# Side-chain replacements in a minibinder against a TfoX N-terminal domain protein

The target was a TfoX N-terminal domain-containing protein from Nocardiaceae. Its site combined strands and loops, presenting methionines and aromatic side chains alongside several basic residues.

Target sequence: MAYDELLADRIRDALRDQESLREQKMFGGLAFMVRDRMVVCVGTENRALLVRVDGVREPEYLQLDGAHHAVMGKGRSMGEGWITVDAEALTSEQALQFWVGAALEHHADT

Starting 84-residue minibinder: HITIKEIEEDPDLSDEAIYLLMNLDYLEMKIYSFTEEDGILRVIVQPSGEPEPFEVQFEFADNGTVYMRVDGDDDEVYEVDVEN

In silico complex, binder last:
């Protein structure tokens, strides 16, 4: 399996009421697209979730347990506001809804 | 930078290359240039808020596997999936 199907099911449920929801495979992960723009992506390793948050709030989000600035390769930043969340930090529904909410907040502003 | 329409309409790109370039666009990376030669797609990208672009390379291996490198780093090669 390239991406965490259990996490994907939880994300799918969390986003079920979004307009124009579409799932798109991306680099072996599963991206969740609303109005053809990504909200979150379920990753290919260790059940990590990739989220795009407001760049202004990124420093605040990075203080949370299991949150890391997203990188490509050994250390190339994926850009302002891109955060990966460890699978262990997503076990509760409260945590999942928090990160999905943060991503939807950014998505709504753009 | 290069738009999605330009990528989708490029007659010289393989379907796999178009897929990978679209994925970089979904990540909001500005695509400045790309070449596909000898089974390797090389792309210059700049992520939002970053001061300098960098290069990503995708090697299309004979067995159908795609290997990704960042800045040509052969010590850290990542396998990526190109199936839809």
């Amino acid at each position: 399996m390239a991406y965490d199907e259990l996490l994907a099911d939880r994300i799918r449920d969390a986003l079920r009421d979004q307009e124009s929801l579409r799932e798109q495979k991306m680099f072996g992960g599963l991206a969740f697209m609303v109005r053809d723009r990504m909200v979150v992506c379920v990753g290919t390793e260790n059940r990590a979730l990739l989220v795009r948050v407001d760049g202004v709030r990124e420093p605040e989000y990075l203080q949370l347990d299991g949150a890391h600035h997203a990188v490509m390769g050994k250390g190339r930043s994926m850009g302002e506001g891109w955060i990966t969340v460890d699978a262990e930090a997503l076990t509760s529904e409260q945590a999942l809804q928090f990160w999905v909410g943060a991503a939807l907040e950014h998505h709504a502003d753009t | 930078h290069i738009t999605i329409k330009e990528i989708e309409e490029d007659p010289d790109l393989s379907d796999e290359a178009i897929y990978l370039l679209m994925n970089l666009d979904y990540l909001e990376m500005k695509i400045y240039s790309f070449t596909e030669e000898d089974g390797i797609l090389r792309v210059i990208v700049q992520p939002s808020g970053e001061p300098e672009p960098f290069e990503v390379q995708f090697e299309f291996a004979d067995n159908g596997t795609v290997y990704m490198r960042v800045d040509g780093d052969d010590d850290e090669v990542y396998e990526v999936d190109v199936e839809n």

All structures and binding outcomes described here were predicted by computation, and none was measured. Each mutant was made from the incumbent, the best design up to that point, and compared with it. Replacements were carried forward only when a mutant became the incumbent.

## F54V, D71P and E76A

Binder F54 lay against target M72 and R76, D71 formed a salt bridge with target R76, and E76 touched target K74. Replacing all three was predicted to be damaging. V54 no longer reached target M72, P71 offered R76 a backbone hydrogen bond in place of the salt bridge, and A76 made little contact. Lost nonpolar surface and lost charge pairing may both have contributed.

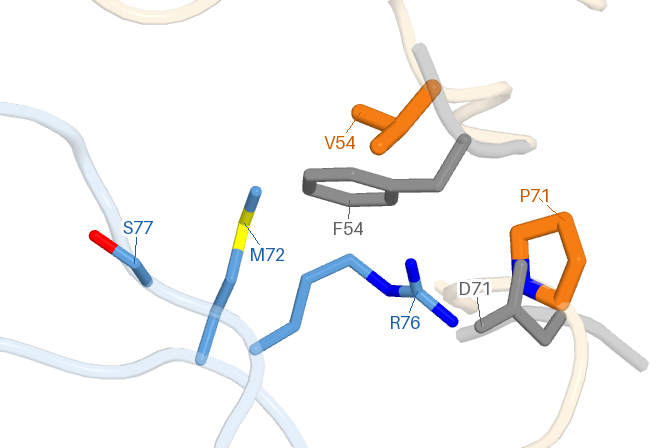
F54V and D71P near target M72, R76 and S77, with old side chains in gray, new ones in orange and target residues in blue. These views use one predicted model apiece and draw its polar contacts as dashes; the text goes by what most predictions agree on, which may be fewer bonds.

## L20I, P47D and F58N

Binder L20, in helix 2, and F58, in strand 3, both contacted target F27, while loop residue P47 met target M78. This mutant was computed to be highly unfavorable. It could not be placed reliably on the target, so its contacts were unknown. Polar groups facing phenylalanine and methionine were a plausible cause.

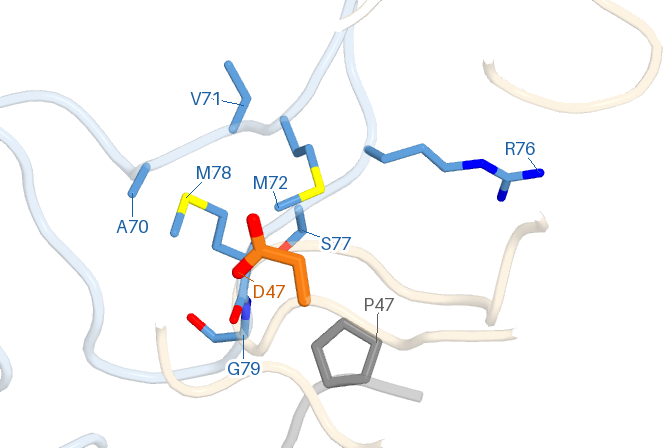
P47D overlaid on the incumbent's pose, near target M72, R76, S77, M78 and G79.

## L27A and E83K

In helix 2, binder L27 nestled among target M26, F27, M38, M78 and W82, whereas E83 only grazed target K25. The pair was expected to reduce affinity. A27 scarcely reached the hydrophobic cluster and lost the backbone hydrogen bond to target W82, and K83 had no lasting contact. Alanine was probably too short for this space.

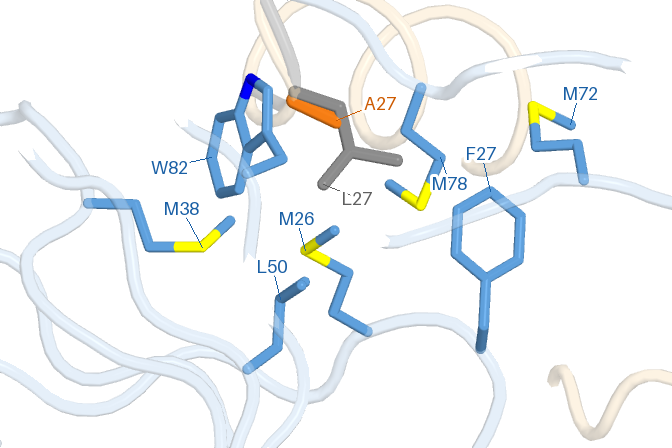
L27A among target M26, F27, M38, M78 and W82.

## L20A, N23S and L27K

Binder L20, N23 and L27 all touched target F27 from helix 2, and the latter two also met target M26. The combination was predicted to be tolerated, leaving the incumbent in place. A20 still touched target F27, and S23 hydrogen-bonded to its backbone. K27 lay against target M26 and M78 despite the like charge of target R47 nearby, suggesting that lysine's long aliphatic stem could partly stand in for leucine.

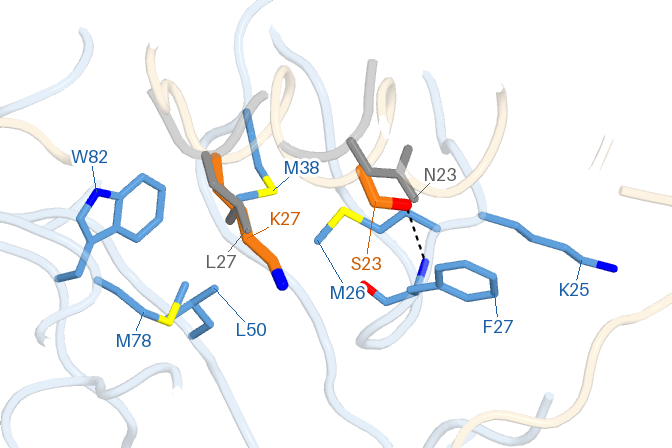
L27K and N23S beside target M26, F27, M78 and W82.

## F54E, E76D and D81Y

Binder F54 covered target M72 and R76 from strand 3, while loop residues E76 and D81 touched target K74 and G28, respectively. The result was computed to be unfavorable. D76 gained a salt bridge to target R76 and Y81 reached target F27, but E54 made no stable contact, and binder M29 left target M72 and M78. The gains apparently did not offset the lost hydrophobic contact.

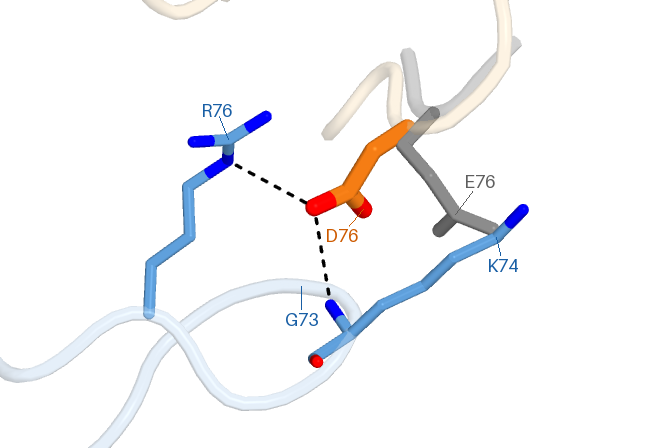
E76D near target G73, K74 and R76, with the earlier binder overlaid on the new pose.

## L24F and Y78Q

Binder L24, in helix 2, rested on target F27, and loop residue Y78 on target G73. These replacements were expected to enhance affinity, and the mutant became the incumbent. F24 kept the contact with target F27, which Q78 brushed and binder M68 now joined. Binder D75 also gained a salt bridge to target K74. An aromatic partner may have suited the target phenylalanine better than leucine did.

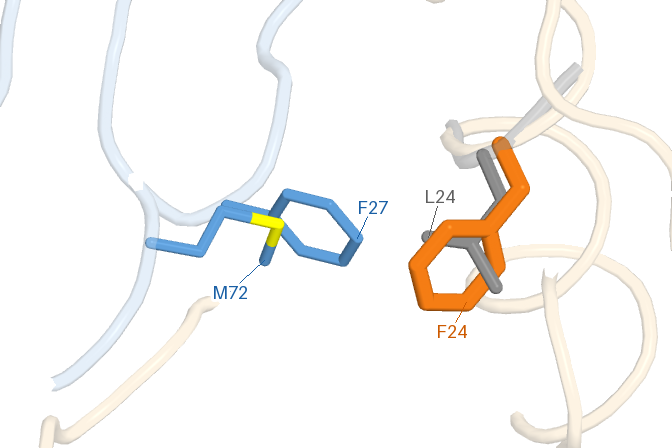
L24F next to target F27 and M72.

## E76D and Q78Y

Binder E76 contacted target K74, and Q78 lightly touched target F27. Shortening the acid and restoring tyrosine was computed to be neutral, and neither was kept. D76 still met target K74, while Y78 grazed target G73. The harmless reversion suggested that F24 accounted for more of the preceding gain than Q78.

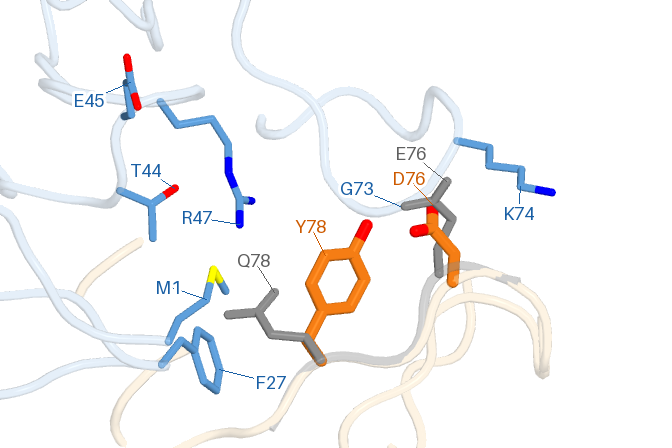
E76D and Q78Y with target F27, G73 and K74.

## E52Y, V70A and D73Q

Binder V70, in strand 4, sat against target M72, G73 and R76. D73 paired with target K74, and E52 skimmed target R76. The mutant was predicted to be severely damaging. No dependable binding geometry emerged, although removing both nonpolar bulk and negative charge may have released this target loop.

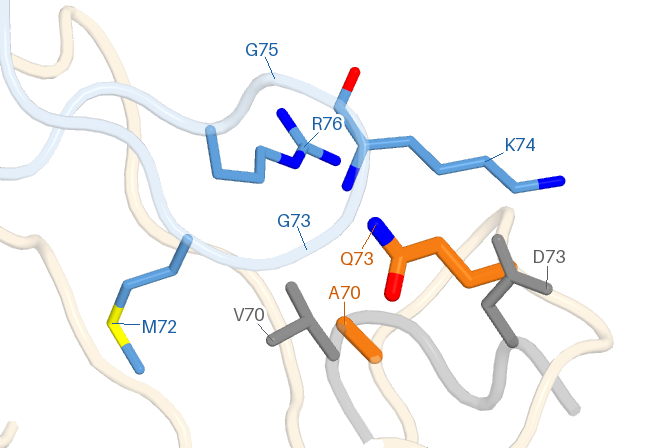
V70A and D73Q overlaid on the incumbent's pose, beside the target loop from M72 to R76.

## S48P and E50I

Binder S48 shared a main-chain hydrogen bond with target E80, and E50 hydrogen-bonded to target S77. These loop replacements were predicted to be tolerated but were not adopted. P48 preserved the main-chain bond, I50 touched target S77 without bonding to it, and both reached target G79. Added nonpolar contact may have balanced the lost hydrogen bond.

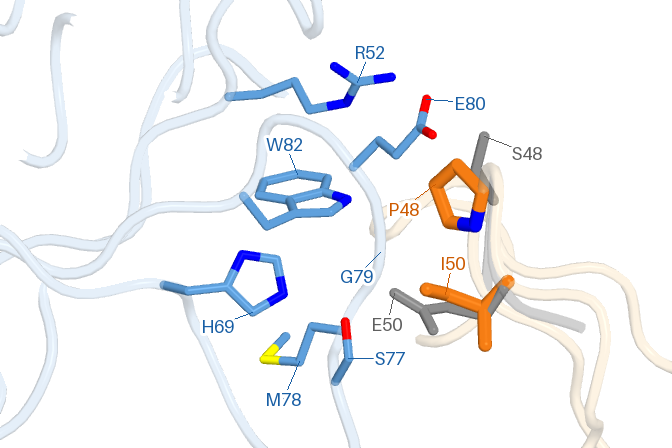
S48P and E50I near target S77, G79, E80 and W82.

## E76D and E83L

Binder E76 leaned on target K74, and E83 had marginal contact with target K25. Affinity was expected to stay about the same, so the incumbent stood. D76 touched target G73 and K74, while L83 found no regular partner, consistent with both positions being peripheral.

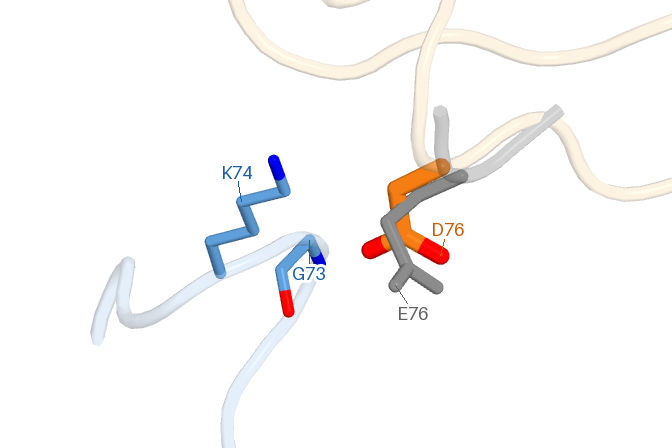
E76D beside target G73 and K74.

## D71W and N84D

Binder D71 formed an ion pair with target R76, whereas the terminal N84 had no persistent contact. Together the replacements were computed to be unfavorable. W71 failed to engage the target, D84 only brushed target K25, and binder D73 lost its salt bridge to target K74. As with D71P, weaker charge pairing was the likely cost.

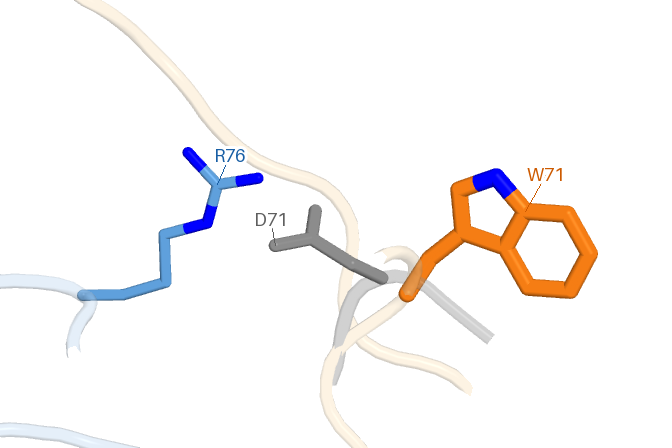
D71W and target R76.

## P47E and E76D

Binder P47 abutted target M78, and E76 target K74. A reduction in affinity was predicted. E47 contacted target M78 and G79, and D76 hydrogen-bonded to the target K74 backbone. However, binder S48 lost its bond to target E80, and binder D75 its salt bridge. Because E76D had appeared in tolerated mutants, suspicion fell on the acid placed beside methionine.

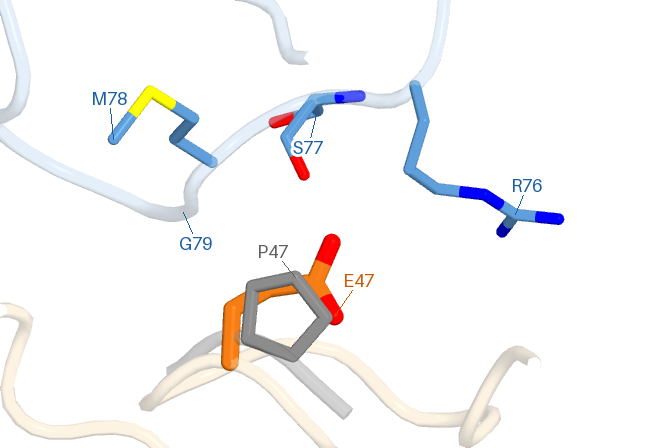
P47E alongside target R76, S77, M78 and G79.

## P47G and S48P

Binder P47 touched target M78, and the adjacent S48 held the backbone of target E80. This pair was predicted to be advantageous and entered the incumbent. G47 made little contact, but P48 lay against target G79 and W82 while retaining the backbone bond. Since S48P had brought no gain alongside E50I, a flexible glycine neighbor may have helped the proline settle.

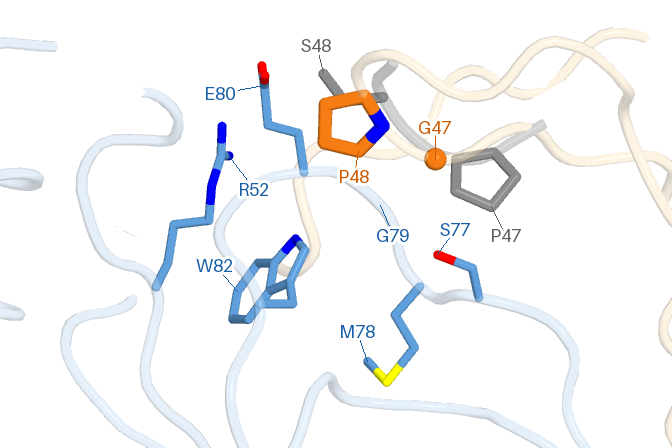
S48P and P47G near target M78, G79, E80 and W82.

## Y67L and E76N

Binder Y67, in strand 4, had no sustained target contact, and E76 adjoined target K74. The change was computed to be neutral and was not retained. L67 remained uninvolved and N76 still met the lysine, so a charge at binder position 76 appeared dispensable.

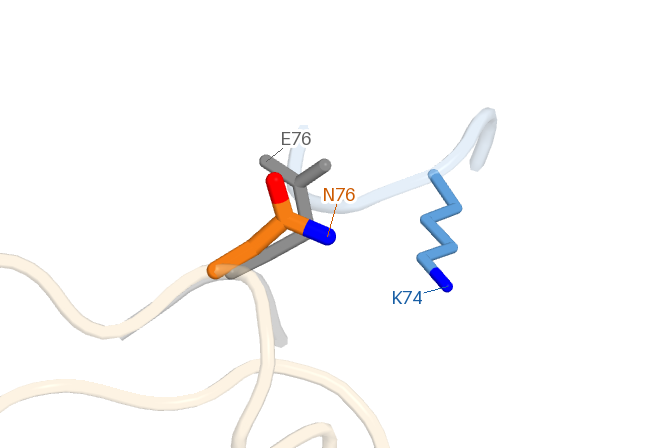
E76N beside target K74.

## P53W, D73R and E79V

Among these binder loop residues, D73 was salt-bridged to target K74, E79 grazed target G28, and P53 had no stable partner. The mutant was expected to reduce affinity. R73 and W53 hardly reached target K74 and R76, respectively, and V79 was disengaged. Charge reversal opposite the lysine offered the simplest explanation, though it was not tested alone.

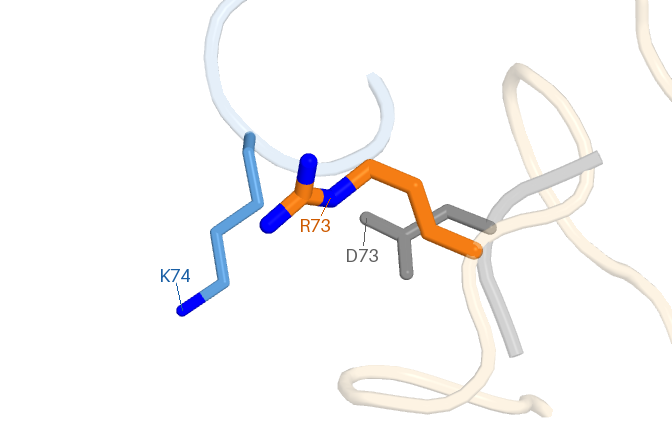
D73R and target K74.

## N23G, Y26Q and E28D

In helix 2, binder N23 touched target M26 and F27, and Y26 covered target Q24, M26 and M33. Binder E28 paired with target R52 and hydrogen-bonded to target H106. The set was computed to be favorable, and the mutant became the incumbent. Q26 kept both methionine contacts and added hydrogen bonds to the backbone of target D36 and M38. D28 retained the salt bridge, while G23 made little contact. The new bonds may explain the gain, but no mutant isolated them.

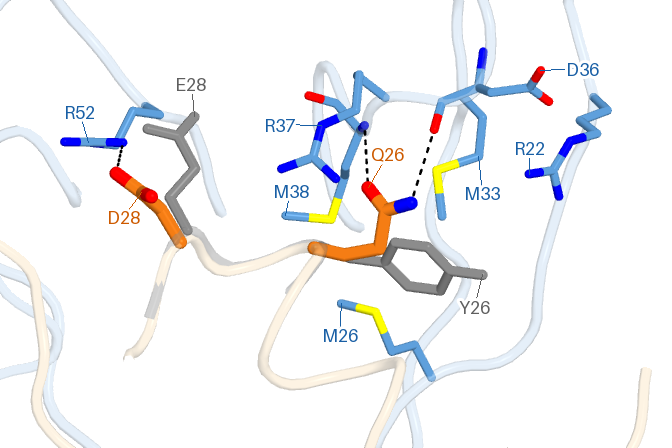
Y26Q and E28D with target M26, M33, D36, M38 and R52.

## The design carrying N23G, L24F, Y26Q, E28D, P47G, S48P and Y78Q

This last incumbent was the best design overall. Its interface was modelled with confidence, and it was predicted to be far more favorable than the starting design.

Final sequence: HITIKEIEEDPDLSDEAIYLLMGFDQLDMKIYSFTEEDGILRVIVQGPGEPEPFEVQFEFADNGTVYMRVDGDDDEVQEVDVEN

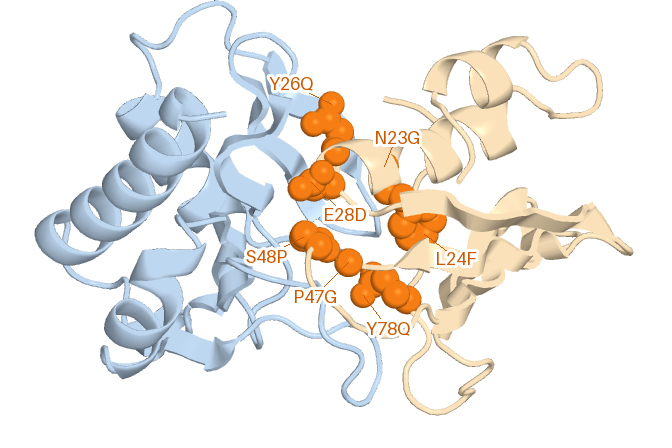
The final complex, with the target in pale blue, the binder in pale orange and side chains that differ from the start as orange spheres.

## What the predictions favored

The predictions favored a hydrophobic center with acidic partners for the target's basic residues, although single-position preferences were inferred from combined replacements. Target F27 was best met by nonpolar binder residues, including F24, F58 and M68. Binder position 27 called for a long side chain reaching target M26 and M78, and binder F54 and V70 covered target M72 and R76.

Around this center, the favored design placed acids at binder positions 28, 71 and 73, opposite target R52, R76 and K74, respectively. It also engaged the target backbone through glutamine at binder position 26 and a proline at 48 preceded by glycine. Binder position 76 was permissive. The predictions argued against alanine at binder positions 27 or 70, an acid at 47, removing the aromatic ring at 54 or 58, and giving up the negative charge at 71 or 73.